# Side-chain swaps in a nanobody against HxsD

The target is the His-Xaa-Ser system protein HxsD from Mailhella.

Target sequence, possibly a single domain: METPFAVSEDGRTGVVYADKLFFSRECVLIVSSIYSEKYYISIAPHEGDRVRITLCEKQGTPVRESLLRSFMNALMDYQVRLDLQKEFGEMRRKIVEYAFSPVK

Starting nanobody, numbered sequentially like the target: QVQLVESGGGLVQPRGSLRLSCAASGFISNFLFLSWYRQAPGKEREMVSTINLKSGSTNYSDSVKGRFTISRDNAKNTVYLHMNSLKPEDTAVYYCNAQDFDESPWGQGTQVTVSS

Predicted structure:
Amino acid sequence: METPFAVSEDGRTGVVYADKLFFSRECVLIVSSIYSEKYYISIAPHEGDRVRITLCEKQGTPVRESLLRSFMNALMDYQVRLDLQKEFGEMRRKIVEYAFSPVK
Amino acid sequence: QVQLVESGGGLVQPRGSLRLSCAASGFISNFLFLSWYRQAPGKEREMVSTINLKSGSTNYSDSVKGRFTISRDNAKNTVYLHMNSLKPEDTAVYYCNAQDFDESPWGQGTQVTVSS
Repeated sequence: METPFAVSEDGRTGVVYADKLFFSRECVLIVSSIYSEKYYISIAPHEGDRVRITLCEKQGTPVRESLLRSFMNALMDYQVRLDLQKEFGEMRRKIVEYAFSPVK
Repeated sequence: QVQLVESGGGLVQPRGSLRLSCAASGFISNFLFLSWYRQAPGKEREMVSTINLKSGSTNYSDSVKGRFTISRDNAKNTVYLHMNSLKPEDTAVYYCNAQDFDESPWGQGTQVTVSS
């Protein structure tokens, strides 16, 4: 399942579903916080190990699909950055572990 | 599971003021947003105001902007909705909702009635 999202029938609300298996709590909360400066954002857990994120324009203008795609891209980009930070941190930890290993 | 309890509703005359409270059983700072919603008879529930509990940023619907203020007191683990210049159109049940990755609890609601 790629990036399930939908625009409401009246066009005023966008919904994005983020899979908890791929998107961490930190990722979802930080990206949502950033977008909340410009959009009304709500967050709730959703069935199937997902988070439901709702976006509305503050002026009540229609939500474009491009907004939802931008939000999804931001989630993906930030999660990649978090994953790289974790791999870099693990690499540094392994280097220190090797240098100070008791079998050492 | 965090539980939310609203209080402070009541009957008030037009142009009057009320302060609603949303008290939490757990640390409210663990949530990203706390929002006030309202539902008038025969209408859908609508967002009134939101506070980002991490940044302190606040948002208001156009219908209440300039009249309502959302604030928090971390020591009391409580979020407030200060309502001024009340109109009959503000008559509704007011709900608080806290929002996080893992849960999004709702309060039971408190009735606000502005006499016409």

All structures here are predicted, and the binding outcomes are computed from them rather than measured.

## 1. Phe33Trp, Phe101Tyr, Ser104Asp

These swaps rank far worse than the starting nanobody, which remains the working design. Originally, binder Phe33 rests against target Ser36, Ile41 and Ile43, while binder Ser104 hydrogen-bonds to the target's Ile43 backbone. Binder Phe101 nestles among target Lys20, Ser24, Arg25, Val28 and Val51. Larger rings may crowd these sites, but the variant cannot be placed reliably, so its contacts are unknown.

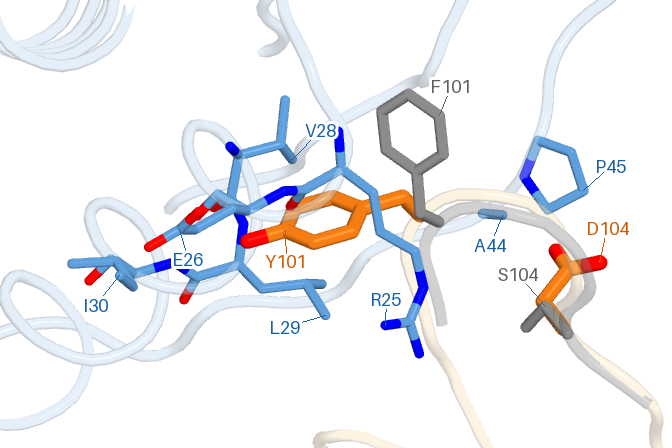
Phe101Tyr and Ser104Asp overlaid on the earlier pose, with old side chains gray, new ones orange and target residues, including Arg25 and Ala44, blue. The close-ups each come from a single predicted structure, whose polar contacts are dashed; the description keeps to bonds found in a majority of the models.

## 2. Phe33Ile, Asp102Glu, Ser104Thr

The calculation strongly disfavors this set and yields no dependable complex. Binder Asp102 normally forms a salt bridge with target Arg25. Glutamate keeps that charge and threonine keeps serine's hydroxyl, so side-chain shape may matter, though no single swap can be blamed.

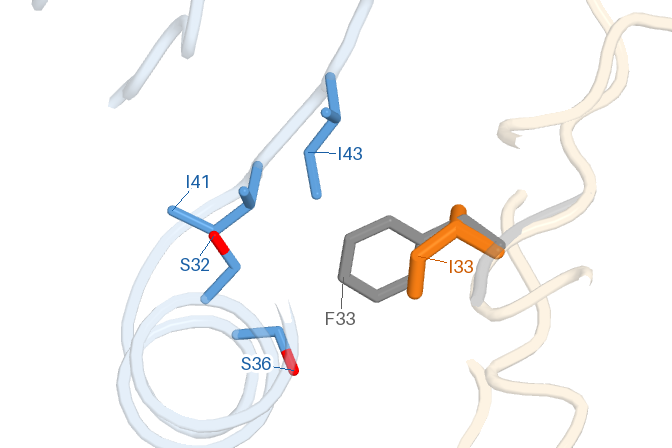
Phe33Ile on the earlier pose, beside target Ser36, Ile41 and Ile43.

## 3. Leu32Asp, Asn52Glu, Phe101Tyr

A large predicted loss follows. In the working design, binder Leu32 lies against target Leu29, Ser32 and Ser33, and binder Asn52 hydrogen-bonds to that same Ser33. Burying carboxylates on this uncharged patch could be costly, but the new arrangement is uncertain and Tyr101 is also present.

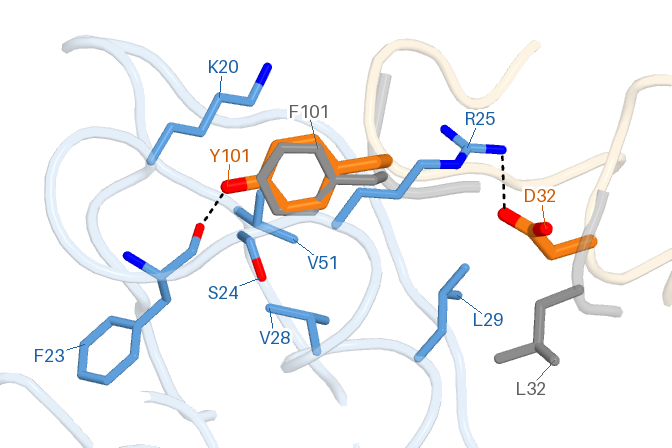
Phe101Tyr and Leu32Asp with target Arg25, Val28 and Leu29.

## 4. Asn30Asp, Phe101Ala, Glu103Asp

The modelled interface deteriorates sharply, leaving no trustworthy pose. Beforehand, binder Asn30 hydrogen-bonds through its backbone to target Arg25, and binder Glu103 only grazes target Pro45. Removing the well-packed Phe101 ring therefore seems the likeliest cause, although it is not tested alone.

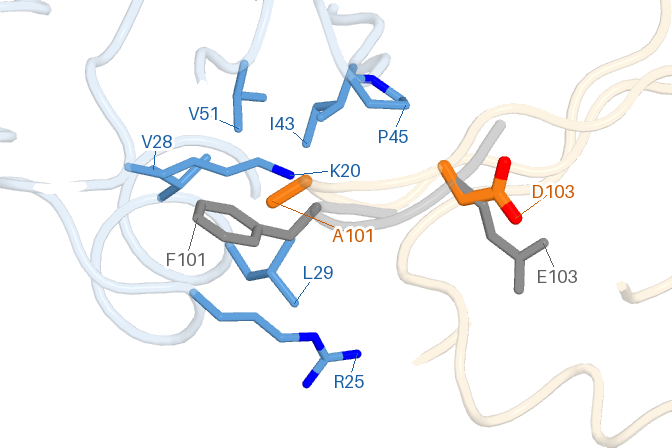
Phe101Ala and Glu103Asp on the earlier pose, near target Val28, Pro45 and Val51.

## 5. Leu53Gly, Gln99Glu, Phe101Tyr

This variant ranks far worse, and its position is unresolved. Binder Leu53 has no consistent target contact to lose. Binder Gln99, however, lies along the target strand at Ser42 and Ile43 and hydrogen-bonds to the Ile43 backbone. Glutamate lacks the amide donor that this bond may require.

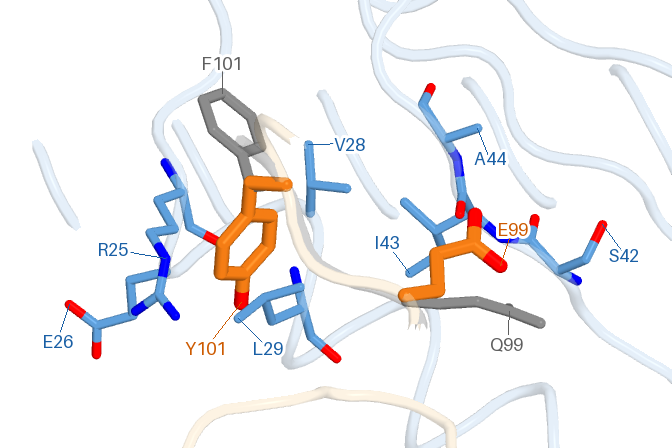
Phe101Tyr and Gln99Glu on the earlier pose, near target Arg25, Ser42 and Ile43.

## 6. Phe33Met, Asn59Asp, Ser104Leu

The modelled interaction gets much weaker. Binder Asn59 originally leans on target Tyr40 and hydrogen-bonds to target Lys58. Aspartate could pair with that lysine, but no reliable structure shows it. The binder also gives up its Phe33 ring and Ser104 hydroxyl, either of which may contribute.

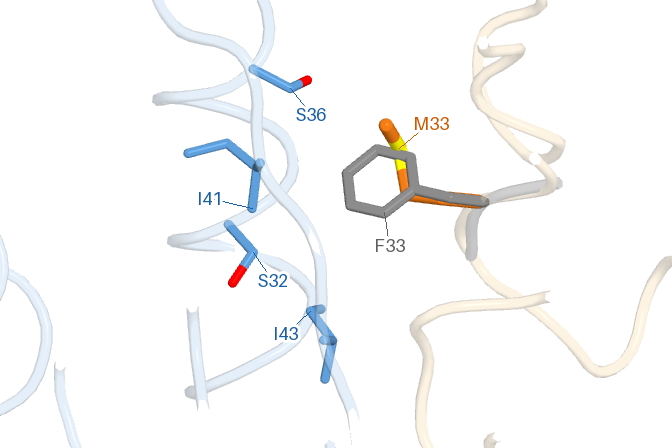
Phe33Met on the earlier pose, facing target Ser36, Ile41 and Ile43.

## 7. Gln99Glu, Phe101Tyr

The pair is heavily disfavored, with no credible placement. The loss in trial 5 thus does not require Leu53Gly. Altering the binder's strand contact and aromatic contact together is enough, though their shares remain unknown.

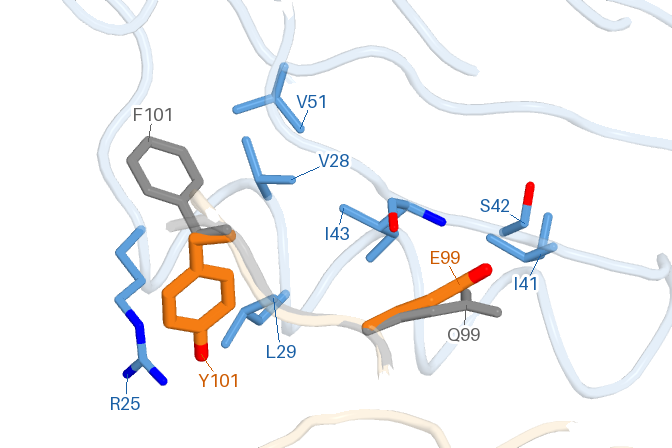
Gln99Glu and Phe101Tyr on the earlier pose, among target Val28, Ser42 and Ile43.

## 8. Asn30Arg, Phe33Gln, Asp100Gly

This combination ranks better and becomes the working design. Binder Gln33 trades aromatic packing for a hydrogen bond to the backbone of target Ile41. Gly100 forfeits the binder's Asp100 salt bridge to target Arg25, and binder Arg30 brings a like charge near that arginine.

Elsewhere, binder Leu32 exchanges target Leu29 for Ile43, binder Lys54 settles against target Leu29 and Ser33, and binder Met47 and Asn59 lose their packing against target Tyr40. With so many apparent costs, the contacts do not clearly explain the gain.

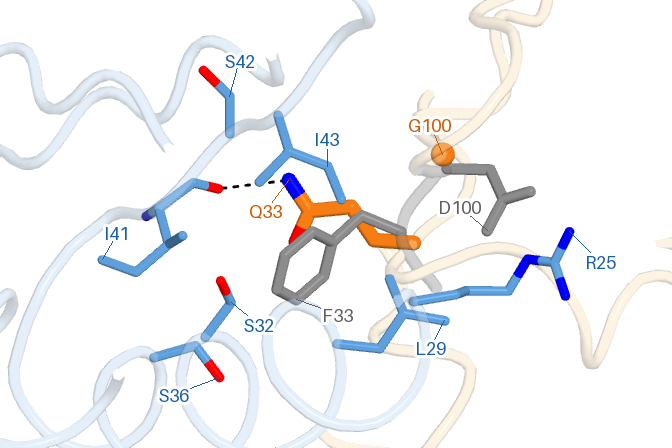
Phe33Gln and Asp100Gly with target Arg25, Ile41 and Ile43.

## 9. Leu32Phe, Gly100Asp, Ser104Asp

Against the new working design, the predicted loss is large. Binder Leu32 sits against target Ser32, Ser33 and Ile43, where phenylalanine may be too bulky. Binder Gly100 and Ser104 merely brush target Ile43, Ala44 and Pro45. Without a dependable pose, the effect of the added acids is unclear.

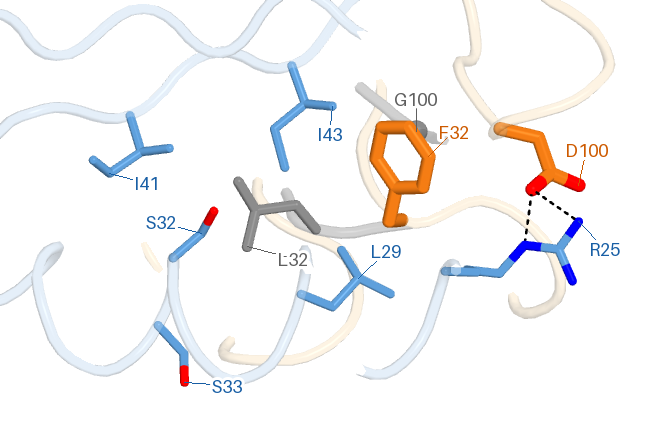
Leu32Phe and Gly100Asp with target Arg25, Ser32 and Ile43.

## 10. Gln33Leu, Gly100Asp

The modelled interface improves, and both swaps join Arg30 in the working design. Binder Leu33 replaces the backbone hydrogen bond with packing against target Leu29, Ile41 and Ile43, a nonpolar patch suited to leucine. Binder Asp100 restores the salt bridge to target Arg25, and binder Arg30 is no longer close to that charge.

Binder Leu32 now rests on target Arg25 and Leu29 instead of the serines, and binder Met47 regains target Tyr40. Both swaps plausibly help, but neither is isolated.

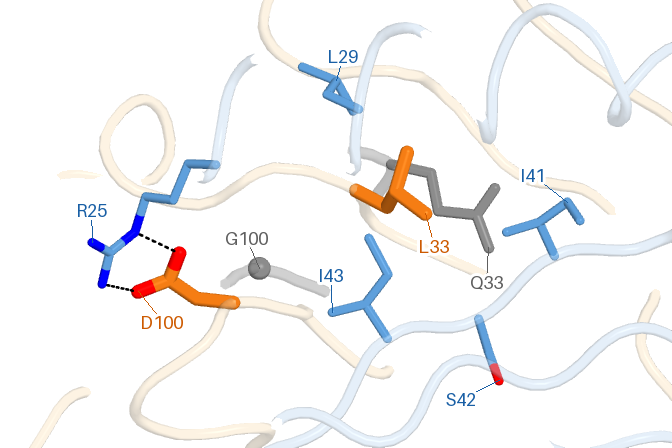
Gln33Leu and Gly100Asp with target Arg25, Leu29, Ile41 and Ile43.

## 11. Phe101Trp, Asp102Tyr, Ser104Trp

The calculation strongly disfavors these swaps and cannot settle on a pose. In the working design, binder Phe101 also reaches target Ile43, Asp102 bridges to target Lys20 and Arg25, and Ser104 touches target Ala44. The bulkier residues remove a complementary charge and may overfill the site.

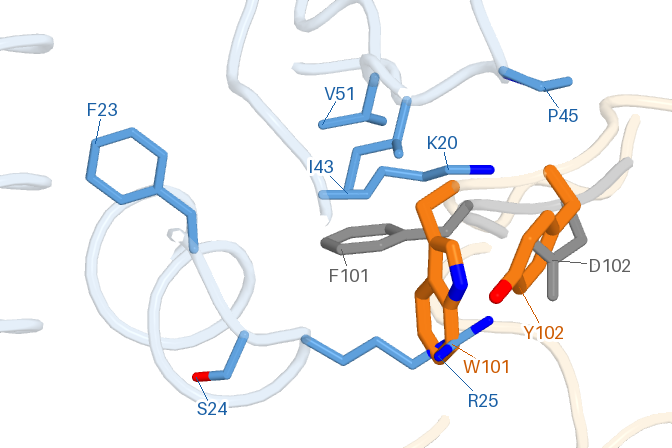
Phe101Trp and Asp102Tyr on the earlier pose, near target Lys20, Arg25 and Val51.

## 12. Leu32Arg, Phe101Thr, Asp102Gln

The result ranks far worse, with no reliable new contacts. Binder Arg32 puts a positive charge where leucine meets target Arg25, while Gln102 removes an acid that pairs with it. Repulsion and the missing Phe101 ring could both contribute.

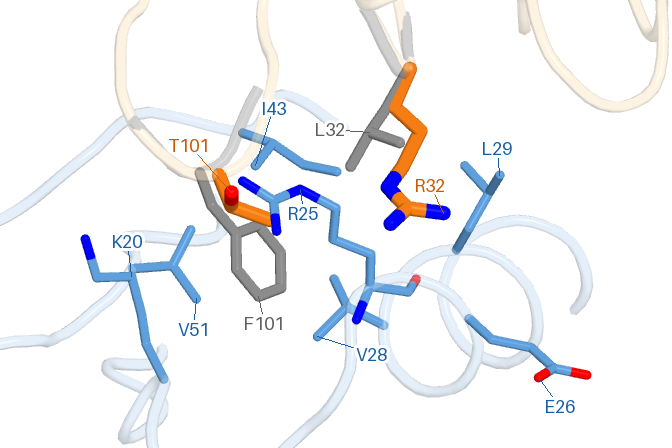
Phe101Thr and Leu32Arg on the earlier pose, beside target Arg25, Val28 and Leu29.

## 13. Leu33Thr, Asp102Leu

Here the modelled interaction weakens greatly, and the geometry is uncertain. Binder Thr33 probably covers the target's nonpolar patch less well than leucine, and binder Leu102 cannot form salt bridges with target Lys20 and Arg25.

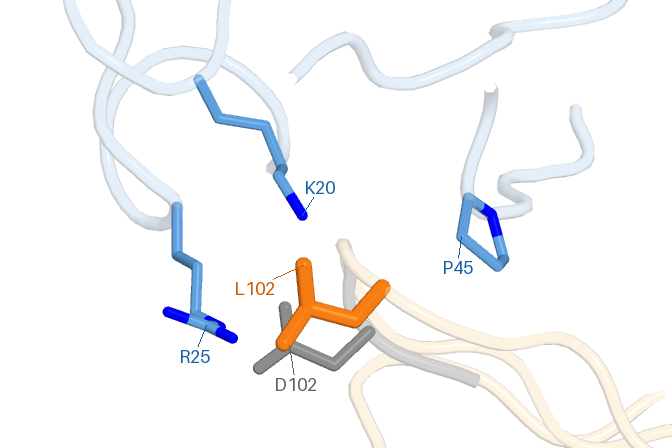
Asp102Leu on the earlier pose, with target Lys20, Arg25 and Pro45.

## 14. Thr50Asp, Asp100Gly

These swaps bring a large predicted loss and no convincing complex. Binder Thr50 lightly touches target Ile41, a poor neighbor for a charge, and binder Gly100 cannot bridge to target Arg25. Glycine is tolerated in trial 8, which casts suspicion on Asp50, although binder residue 33 differs there.

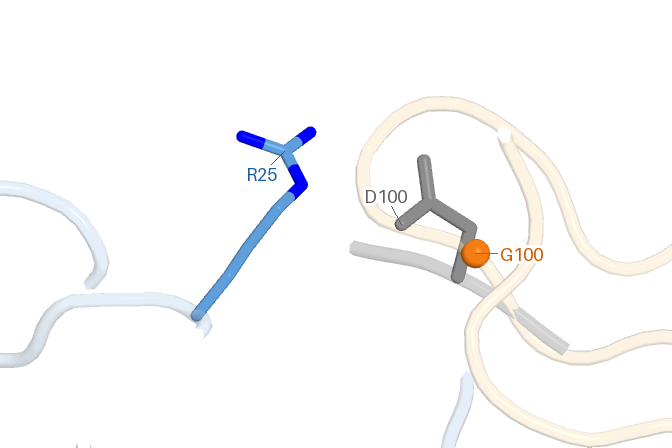
Asp100Gly on the earlier pose, next to target Arg25.

## 15. Leu32Val, Phe101Leu

The modelled interface deteriorates severely. Both binder positions stay hydrophobic, but smaller side chains may fit less closely around target Arg25, Val28 and Leu29. The pose is too uncertain to confirm this.

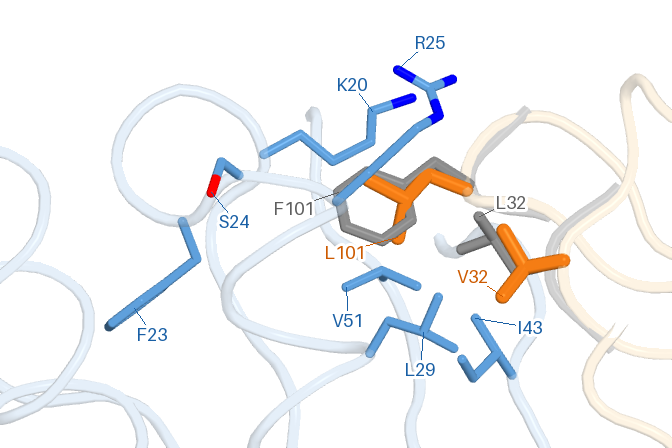
Phe101Leu and Leu32Val on the earlier pose, near target Arg25, Leu29 and Val51.

## 16. Phe101Met, Asp102Tyr, Ser104Phe

This set is heavily disfavored and cannot be positioned with confidence. Flexible methionine may substitute poorly for the binder's flat ring. Tyr102 lacks the charge that pairs with target Lys20 and Arg25, and Phe104 could crowd target Ala44.

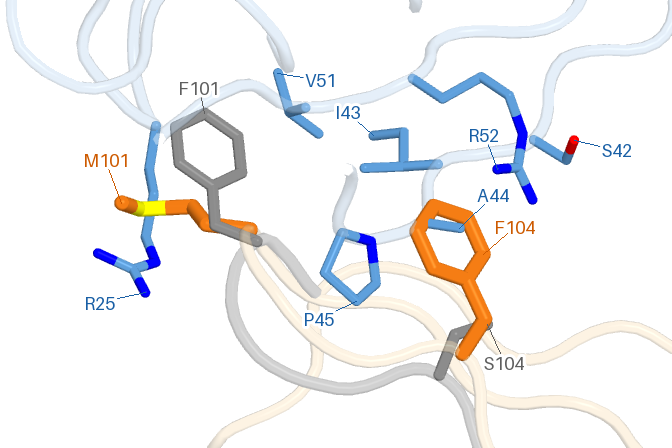
Phe101Met and Ser104Phe on the earlier pose, among target Ile43, Ala44 and Val51.

## 17. Asn59Tyr, Asp100Tyr

The variant ranks far worse, so the working design is unchanged. There, binder Asn59 hydrogen-bonds to target Lys58 and the target's Ser36 backbone, while binder Asp100 pairs with target Arg25. Bulky, neutral tyrosines probably disrupt these polar contacts, though no dependable structure emerges.

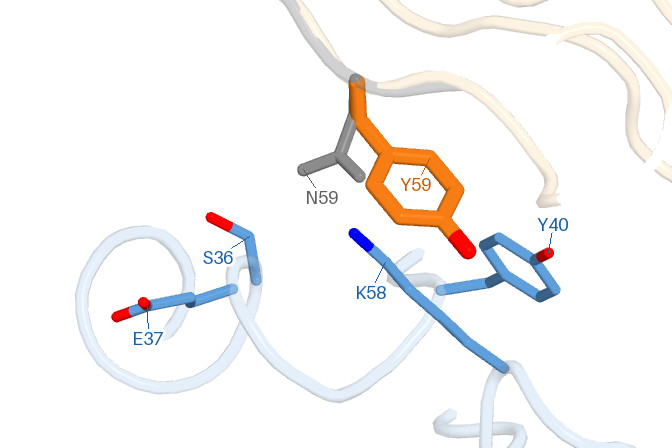
Asn59Tyr on the earlier pose, with target Ser36, Tyr40 and Lys58.

## The final design and what the target wants

The best design comes from trial 10. It differs from the start only by Asn30Arg and Phe33Leu, yet ranks far better, and its interface is predicted with moderate confidence.

Final sequence: QVQLVESGGGLVQPRGSLRLSCAASGFISRFLLLSWYRQAPGKEREMVSTINLKSGSTNYSDSVKGRFTISRDNAKNTVYLHMNSLKPEDTAVYYCNAQDFDESPWGQGTQVTVSS

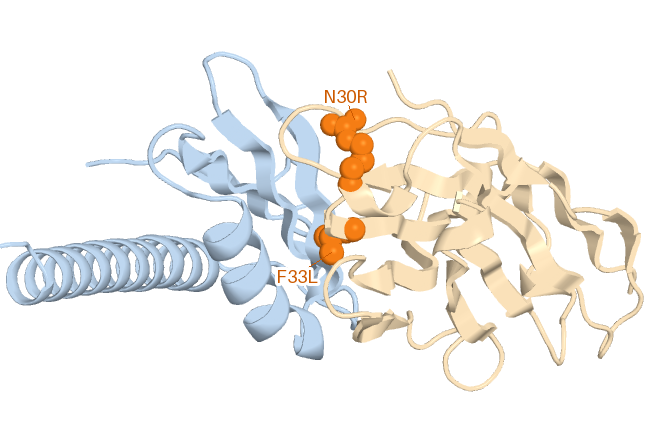
The final complex, with the target pale blue, the binder pale orange and the Asn30Arg and Phe33Leu side chains as orange spheres.

In the binder's CDR3, the predictions favor phenylalanine at 101, packed between the target's helix and strands, with an aspartate on each side. Asp100 pairs with target Arg25, and Asp102 with target Lys20 and Arg25. Binder Gln99 bonds to the target's Ile43 backbone, and the small Ser104 fits against target Ala44.

In CDR1, they favor leucines at 32 and 33, which together cover target Arg25, Leu29, Ile41 and Ile43. Binder Arg30 has no evident contact role. Further support comes from binder Met47 and Ser61 against target Tyr40, binder Lys54 against target Leu29, and hydrogen bonds from binder Asn59 to target Ser36 and Lys58 and from binder Asp62 to target Gln59.

The calculation disfavors every variant that replaces binder Leu32, Asn59, Gln99, Phe101, Asp102 or Ser104, although these swaps always come with others. On that evidence, the predictions favor keeping the ring at 101 the same size, retaining the acids beside it, and avoiding charge at 32 or bulk at 104.